Changing a minibinder against Endonuclease III

The target is Endonuclease III: MKLRSPDIAKVYTVLSREFSKHRMPVVDLIEFQTNDPFKVLITTILSARTRDETTVAAAERLFGKINTPEDLRKIDLTELEKLIYPVGFYHEKAANLKRLPDILDNLFNGKIPDTVEELVKLPGVGRKTANLVVAVAFGKPAVCVDVHVHRIFNRLGYLKTRTPLETEMELRRSFPQKYWVTFNSYFVSFGQHTCFPVNPRCSECPVYDYCSRVGVKQKKTVLNRK

The starting binder: SRARLLATIDALADFRERQRERHGGRPQPIEEFVREFRREQGGEDAIARLLAEGLVRLHAEYRREHPGASDLEVLEAAIIRVSASALLANQ

Folding the sequences together gives this model.
Amino acid sequence: MKLRSPDIAKVYTVLSREFSKHRMPVVDLIEFQTNDPFKVLITTILSARTRDETTVAAAERLFGKINTPEDLRKIDLTELEKLIYPVGFYHEKAANLKRLPDILDNLFNGKIPDTVEELVKLPGVGRKTANLVVAVAFGKPAVCVDVHVHRIFNRLGYLKTRTPLETEMELRRSFPQKYWVTFNSYFVSFGQHTCFPVNPRCSECPVYDYCSRVGVKQKKTVLNRK
Amino acid sequence: SRARLLATIDALADFRERQRERHGGRPQPIEEFVREFRREQGGEDAIARLLAEGLVRLHAEYRREHPGASDLEVLEAAIIRVSASALLANQ
Repeated sequence: MKLRSPDIAKVYTVLSREFSKHRMPVVDLIEFQTNDPFKVLITTILSARTRDETTVAAAERLFGKINTPEDLRKIDLTELEKLIYPVGFYHEKAANLKRLPDILDNLFNGKIPDTVEELVKLPGVGRKTANLVVAVAFGKPAVCVDVHVHRIFNRLGYLKTRTPLETEMELRRSFPQKYWVTFNSYFVSFGQHTCFPVNPRCSECPVYDYCSRVGVKQKKTVLNRK
Repeated sequence: SRARLLATIDALADFRERQRERHGGRPQPIEEFVREFRREQGGEDAIARLLAEGLVRLHAEYRREHPGASDLEVLEAAIIRVSASALLANQ
């Protein structure tokens, strides 16, 4: 019943080696994200489904005028939209930001909450965003689970769960904490390029020998790589 | 590159695990911790340098924010913050 921990460490190592190259300016992110849960929350909301460069530029423009929830309350919606354009879904994000001051006041005494369960009550904040906020703003350990992570861990046979939330809880219990920050990047890339939702490329899979392929139909053309 | 950033963050996590085992769970002073980390990364690795500098700053900031926190808590939180901050735009 229980999964073998050594196999997951080897899977992690292989997937980290398979990860493709991308550039990211580390210094700008660190400086931008220090000390202020409000700014971390806003930046994380803006970053959803948006390129890094676009998010950084929008956050810089926004924080030139908006530094507190009260500033969000006062700014005109159209001006807020202009400040964050062209982040993805900027009309929706601006509307969510306008709602934020009242929700913080009504539920959290005007403060940014520091738990995932509280953060998901905020407009535009899902569990992935909430996990990023608790890690970046509050230094709390966090595990980001999306549909790729959920699918892959179940297919591997590492765990047996029905929902991404259940997968998150099981990973918090059993998955080595040293992998928590980086694993999402590796596994999402793996799910996008190899372990597809439909017809995964098991014949080319670099972790085939470590995988139980739970719920994956074995095709005759994907014969025996053992 | 992102691959180099992620690899260096992984190296930081591995280094922290080895240091914890080596010192019986007691955290090193932050300056000694980052100096040794940078040495393991070759001394001139730019990503390791930036993470180390961020780590020192975020360690001091967390201590100010949580004056009663243990040395272990401060180190753990600072490592999480610097690592997660480096990856924030990767949603």

Every structure and outcome here is a computed prediction, not a laboratory measurement.

If we put asparagine in place of the binder's Ala7 and tyrosine in place of Gln91, should we expect improvement? Prediction: no, expect a decline. The terminal Gln91 hydrogen-bonds to the target's Ser47, and tyrosine trades that for contact with the target's Lys128 and Leu132, perhaps a poor exchange. Position 7 only grazes the target's Tyr186 either way. The starting design remains the incumbent, the best so far.

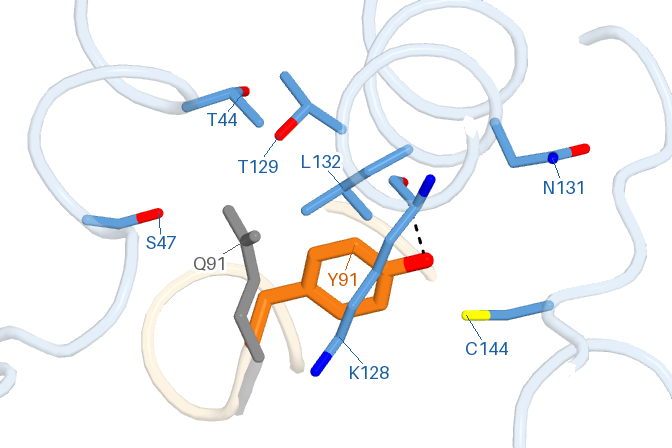
Tyrosine in place of Gln91 near the target's Ser47, Lys128 and Leu132, with the old side chain gray, the new orange and the target's residues blue. Dashes in these pictures mark polar contacts in a single prediction; some don't hold up in repeat predictions, and the text doesn't count them.

Do serine in place of Ala3 and isoleucine in place of Leu88 improve, impair or maintain binding? Prediction: they likely impair it. Ser3 still meets the target's Phe19 and Ser20, while Ile88 keeps the target's Thr44 and adds Phe32 and a backbone hydrogen bond to Ser47. The binder's Leu6 loses the target's Ser185, but the contacts hardly explain the decline.

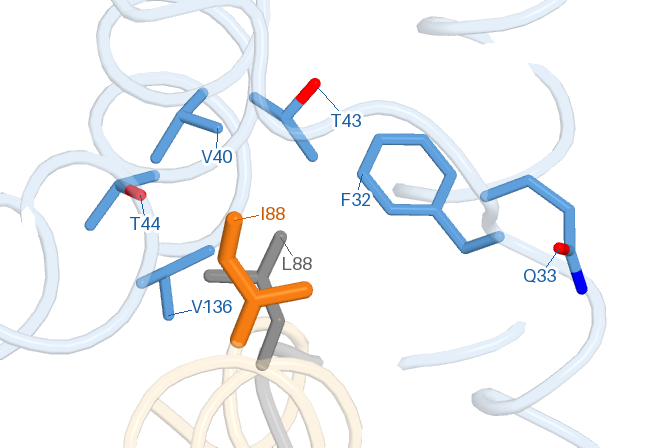
Isoleucine in place of Leu88, by the target's Phe32 and Thr44.

What do glutamate in place of Leu6 and phenylalanine in place of Glu17 do to predicted affinity? Prediction: they reduce it sharply, and the binder cannot be placed reliably. In the incumbent's first helix, Leu6 nestles among the target's Phe19, Thr182, Ser185 and Tyr186, and Glu17 forms a salt bridge with the target's Lys178. Burying a charge against aromatic rings and removing that bridge could both be costly.

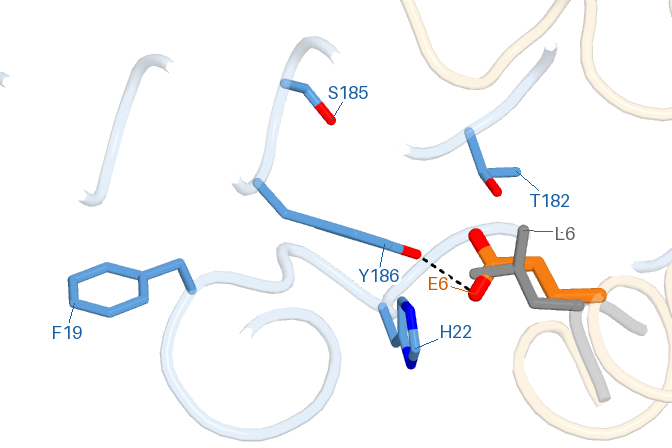
Glutamate in place of Leu6, with the target's Phe19, Thr182, Ser185 and Tyr186.

Should we expect improvement from glutamate in place of Asp14 and threonine in place of Ser85? Prediction: no, expect a decline. Glu14 keeps the charge but not the salt bridge to the target's Lys178. In the fourth helix, Ser85 brushes the target's Val136, whereas threonine rests against its Gln33. Either shift might matter.

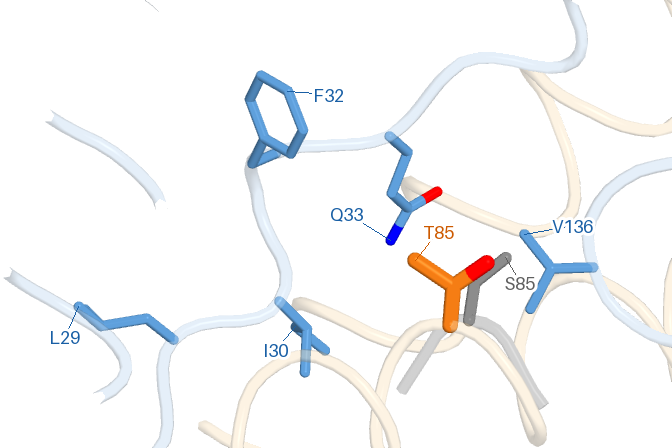
Threonine in place of Ser85, near the target's Gln33 and Val136.

Estimate the effect on binding of arginine in place of Glu73 and tyrosine in place of Ala84. Prediction: it likely improves. Alanine touches the target's Ala135 and Val136; tyrosine reaches its Leu132, Ala135, Ala142 and Val181 and hydrogen-bonds to the backbone of Ala142 and Trp180. The ring plausibly fills a hydrophobic hollow. Position 73, previously free, bonds to the target's Gly139 backbone. Despite losing the binder's Asp14 salt bridge, this variant becomes the incumbent.

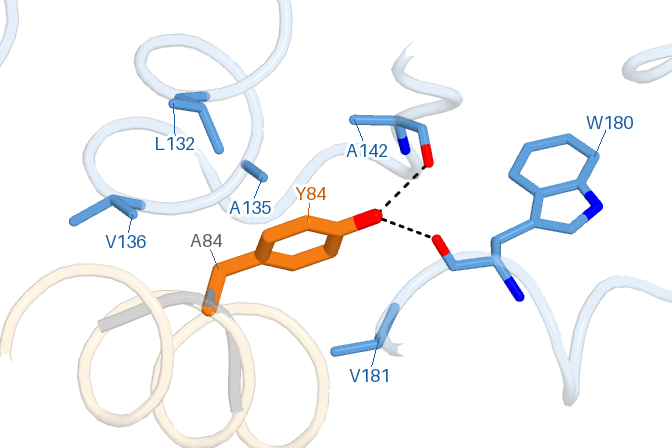
Tyrosine in place of Ala84, among the target's Leu132, Ala135, Ala142, Trp180 and Val181.

How does predicted affinity respond to phenylalanine in place of Tyr84 and methionine in place of Ala86? Prediction: it rises. Phenylalanine keeps the ring's nonpolar contacts without the hydrogen bonds, so the hydroxyl seems dispensable. Unlike alanine, Met86 skims the target's Leu29, Ile30 and Phe32, and the binder's Ile47 and Asn90 also engage that loop. Both changes are carried forward, though their shares are unknown.

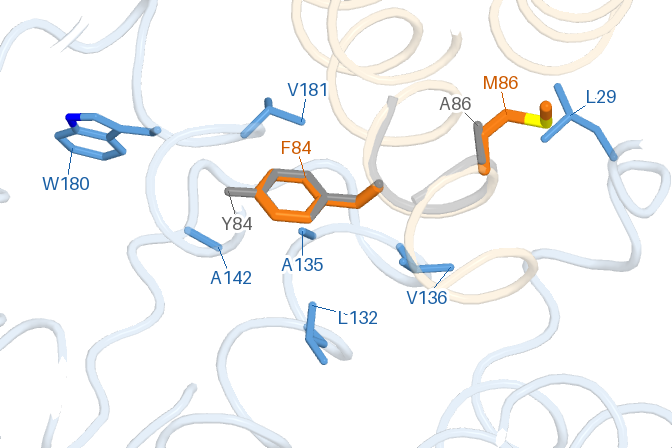
Phenylalanine in place of Tyr84 and methionine in place of Ala86, with the target's Leu29, Leu132 and Val181.

Would tyrosine in place of Leu5 and arginine in place of Asp10 improve the binder? Prediction: no, expect a steep decline. Asp10 hydrogen-bonds to the target's Tyr12, Thr182 and Tyr186, whose hydroxyls suit a compact carboxylate. Arginine lies against that Tyr12 and bonds to Ser16 instead. Tyr5 loosens leucine's contact with the target's Leu29, the binder shifts, and its Glu17 salt bridge breaks. The lost hydrogen-bond network is a plausible cause.

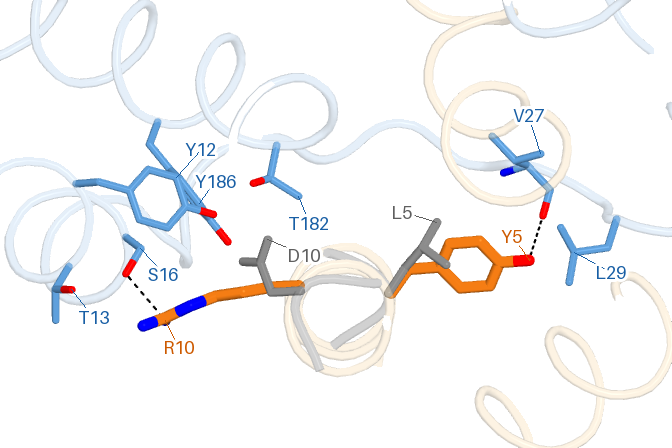
Arginine in place of Asp10 and tyrosine in place of Leu5, with the target's Tyr12, Ser16, Leu29, Thr182 and Tyr186.

Judge how binding fares with alanine in place of Arg2 and glutamate in place of Arg73. Prediction: it likely holds about steady. The arginines' hydrogen bonds to the target's Ser185 and Gly139, respectively, disappear, while Ala2 meets the target's Phe19. Neither bond looks essential, which suggests that the ring at 84 drove the earlier gain. The incumbent stays, with both arginines.

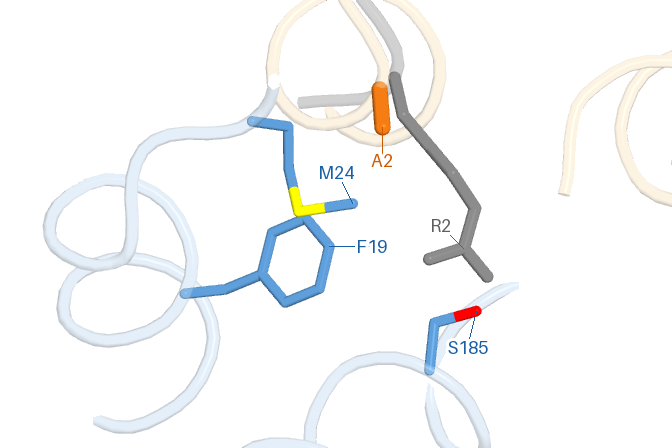
Alanine in place of Arg2, beside the target's Phe19 and Ser185.

What happens to predicted affinity with glutamine in place of Ile80 and histidine in place of Phe84? Prediction: it falls greatly. Ile80 covers the target's Ala135, Gly139, Lys140 and Pro141, but glutamine keeps only Gly139. Histidine loses the target's Leu132 and Ala142, and the binder's Arg73 loses its hydrogen bond. Polar side chains seem ill suited to this largely nonpolar surface.

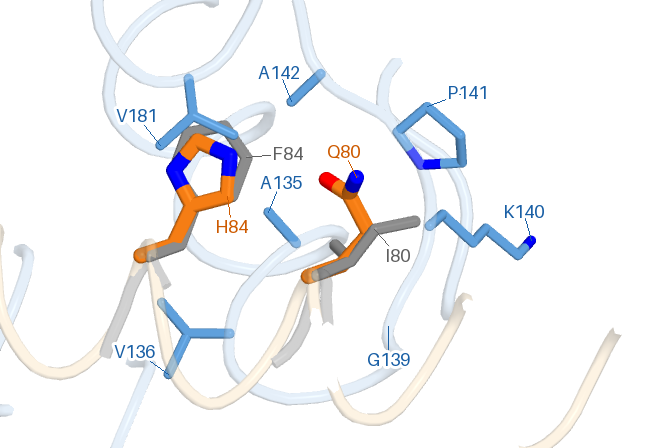
Histidine in place of Phe84 and glutamine in place of Ile80, near the target's Ala135, Gly139, Pro141 and Ala142.

With isoleucine in place of Leu6 and asparagine in place of Ser85, should the binder improve? Prediction: no, expect a decline. Isoleucine, branching nearer the backbone, retains the target's Phe19, Thr182 and Tyr186 but misses Ser185. Asn85 stays on the target's Phe32, adding Val136 and hydrogen bonds to the Gln33 and Thr34 backbone. A poorer fit at either position could outweigh those additions.

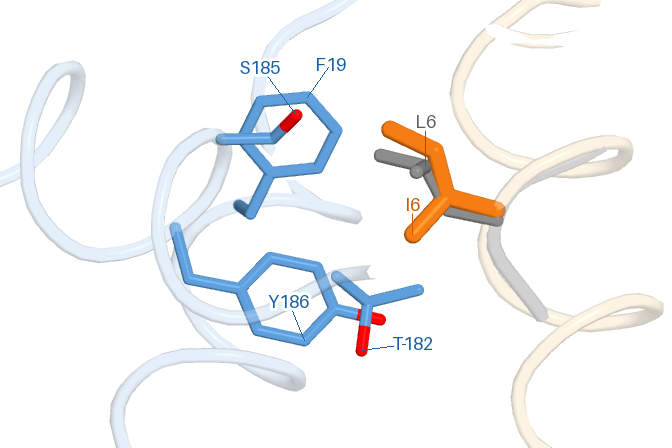
Isoleucine in place of Leu6, among the target's Phe19, Thr182, Ser185 and Tyr186.

Do tyrosine in place of Leu58 and phenylalanine in place of Leu88 help or hurt binding? Prediction: they likely impair it. In the third helix, position 58 swaps contact with the target's Phe32 and Asn35 for a hydrogen bond to the Phe32 backbone. Phe88 presses against the target's Phe32, Thr43, Thr44 and Ser47, where leucine sits loosely, and the binder's Ser85 leaves that Phe32. The rings may crowd this region.

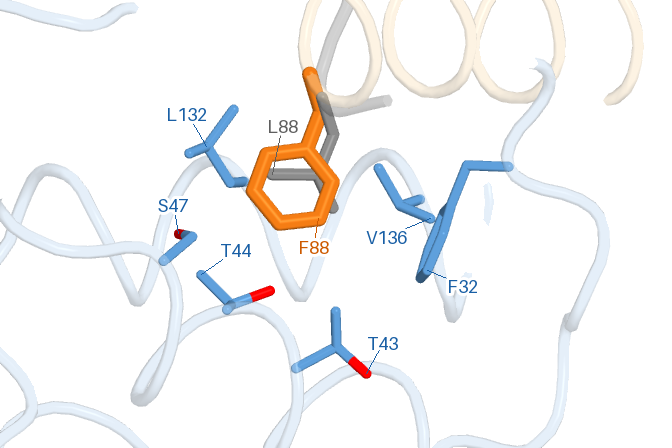
Phenylalanine in place of Leu88, by the target's Phe32, Thr43, Thr44 and Ser47.

What do arginine in place of Ala7 and leucine in place of Ile9 do to predicted affinity? Prediction: they raise it. Position 7 still only grazes the target's Tyr186, and position 9 still rests on its Val181 and Thr182. The binder's Asp10 gains packing against that Tyr186, while Leu58 loses the target's Asn35. These small differences explain little, though both new residues generally favor helices. This variant is the new incumbent.

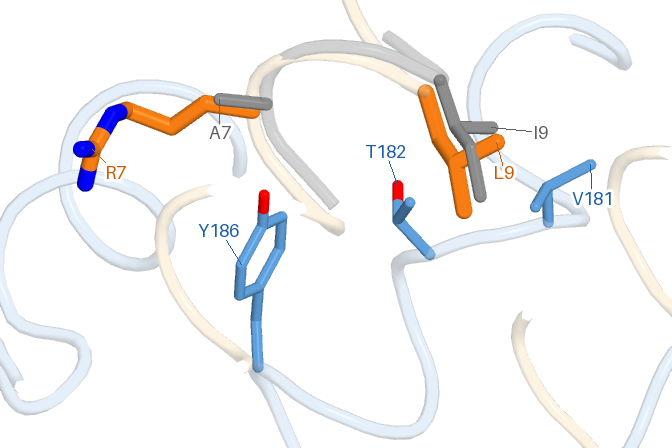
Leucine in place of Ile9 and arginine in place of Ala7, with the target's Val181, Thr182 and Tyr186.

Can we expect improvement from lysine in place of Arg57 and glutamine in place of Ala77? Prediction: no, expect a large decline. Position 57 touches the target only lightly, around Phe32, before and after. Gln77 keeps alanine's contact with the target's Gly139 and adds a hydrogen bond to its backbone, but the binder's Phe84 loses the target's Leu132. The larger residue at 77 may prop the helix away, though that is uncertain.

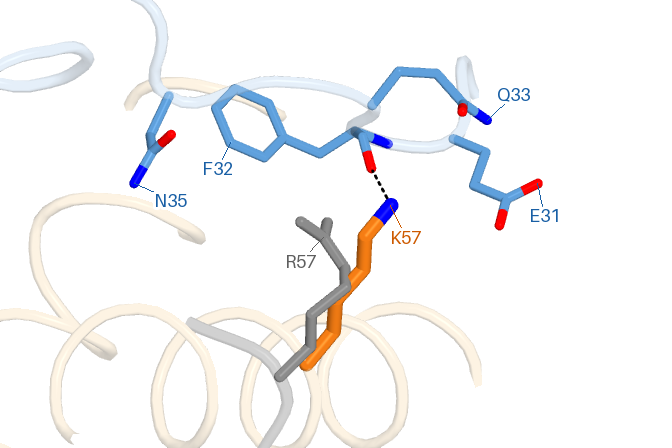
Lysine in place of Arg57, near the target's Glu31, Phe32, Gln33 and Asn35.

Estimate how methionine in place of both Ser1 and Phe84 affects binding. Prediction: it likely impairs it. Position 1 stays clear of the target. Met84 retains the target's Ala135 and Val181 but loses Leu132 and Ala142, as histidine did. A flexible hydrophobic chain apparently fills this hollow less well than a six-membered ring.

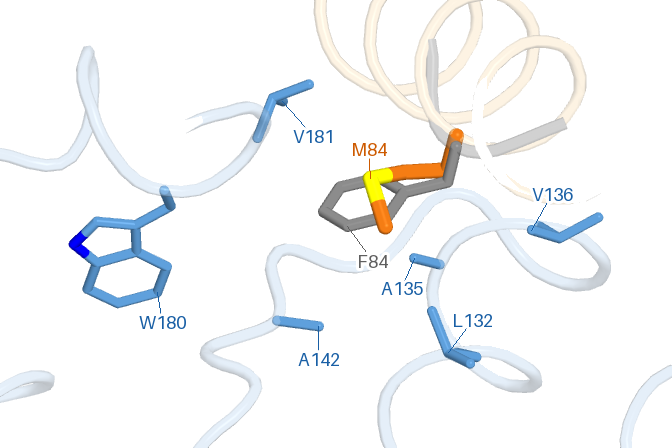
Methionine in place of Phe84, with the target's Leu132, Ala135, Ala142 and Val181.

Where does predicted affinity go with phenylalanine in place of Ser1 and leucine in place of Ser85? Prediction: far down. Phe1 newly reaches the target's Val26, and position 85 moves from the target's Phe32 to its Ile30, Thr34 and Val136. The binder's Ile47 and Asn90 both lose the target's Leu29, so added bulk may disturb the fit against this loop.

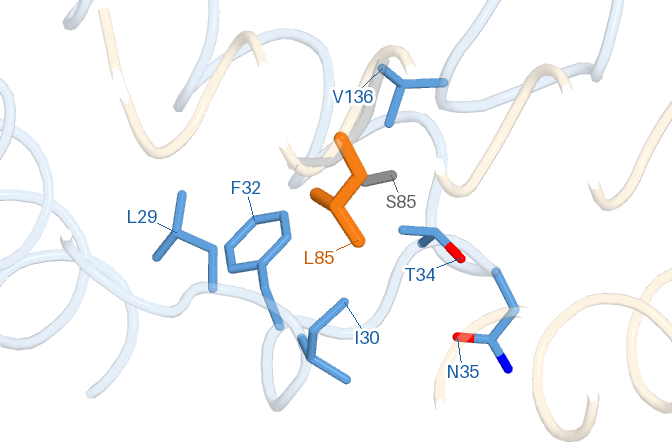
Leucine in place of Ser85, near the target's Ile30, Phe32, Thr34 and Val136.

If we introduce phenylalanine in place of Leu6 and valine in place of Ala46, should we expect improvement? Prediction: no, expect no meaningful change. Phe6 meets the same target residues as leucine, including Ser185, so the site seems to accept a larger hydrophobe. Position 46 stays off the interface, and a few contacts shift elsewhere. The incumbent stays.

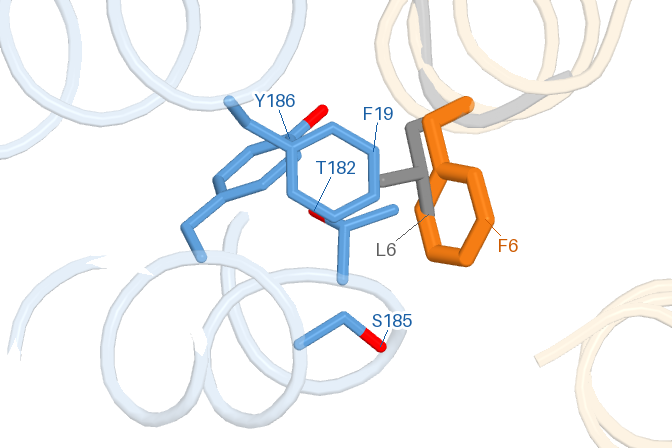
Phenylalanine in place of Leu6, among the target's Phe19, Thr182, Ser185 and Tyr186.

The best design overall carries Arg7, Leu9, Arg73, Phe84 and Met86, and is predicted to bind far better than the start, with a confidently modelled interface: SRARLLRTLDALADFRERQRERHGGRPQPIEEFVREFRREQGGEDAIARLLAEGLVRLHAEYRREHPGASDLRVLEAAIIRVSFSMLLANQ

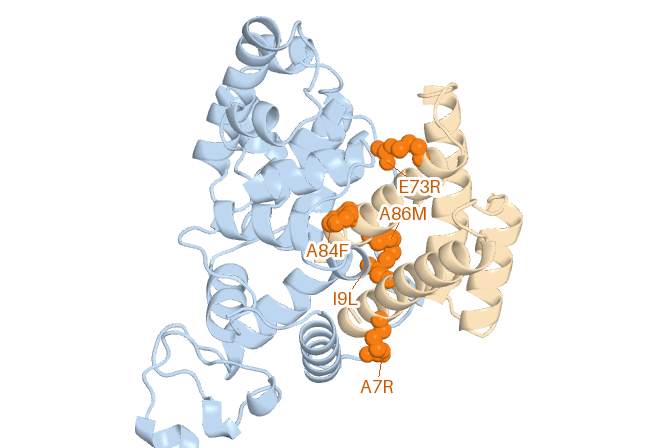
The final complex, with the target pale blue, the binder pale orange and side chains that differ from the start as orange spheres.

The predictions favor an interface carried by the binder's first and fourth helices, although paired changes leave individual contributions uncertain. In the first, they favor leucine or phenylalanine at 6 against the target's Phe19 and Tyr186, and leucine at 9 against its Val181 and Thr182. Aspartate at 10 suits the hydroxyls of the target's Tyr12, Thr182 and Tyr186, and glutamate at 17 pairs with its Lys178.

In the fourth, they favor phenylalanine at 84 among the target's Leu132, Ala135, Ala142 and Val181, and isoleucine at 80 over its Gly139 to Pro141 loop. Small residues suit 77 and 85, while Met86 and Leu88 lie by the target's Leu29 and Phe32, respectively.

The predictions argue against charge at 6, arginine at 10, glutamine at 80, histidine or methionine at 84, and extra bulk at 77, 85 or 88. New hydrogen bonds or contacts alone do not ensure better predicted binding.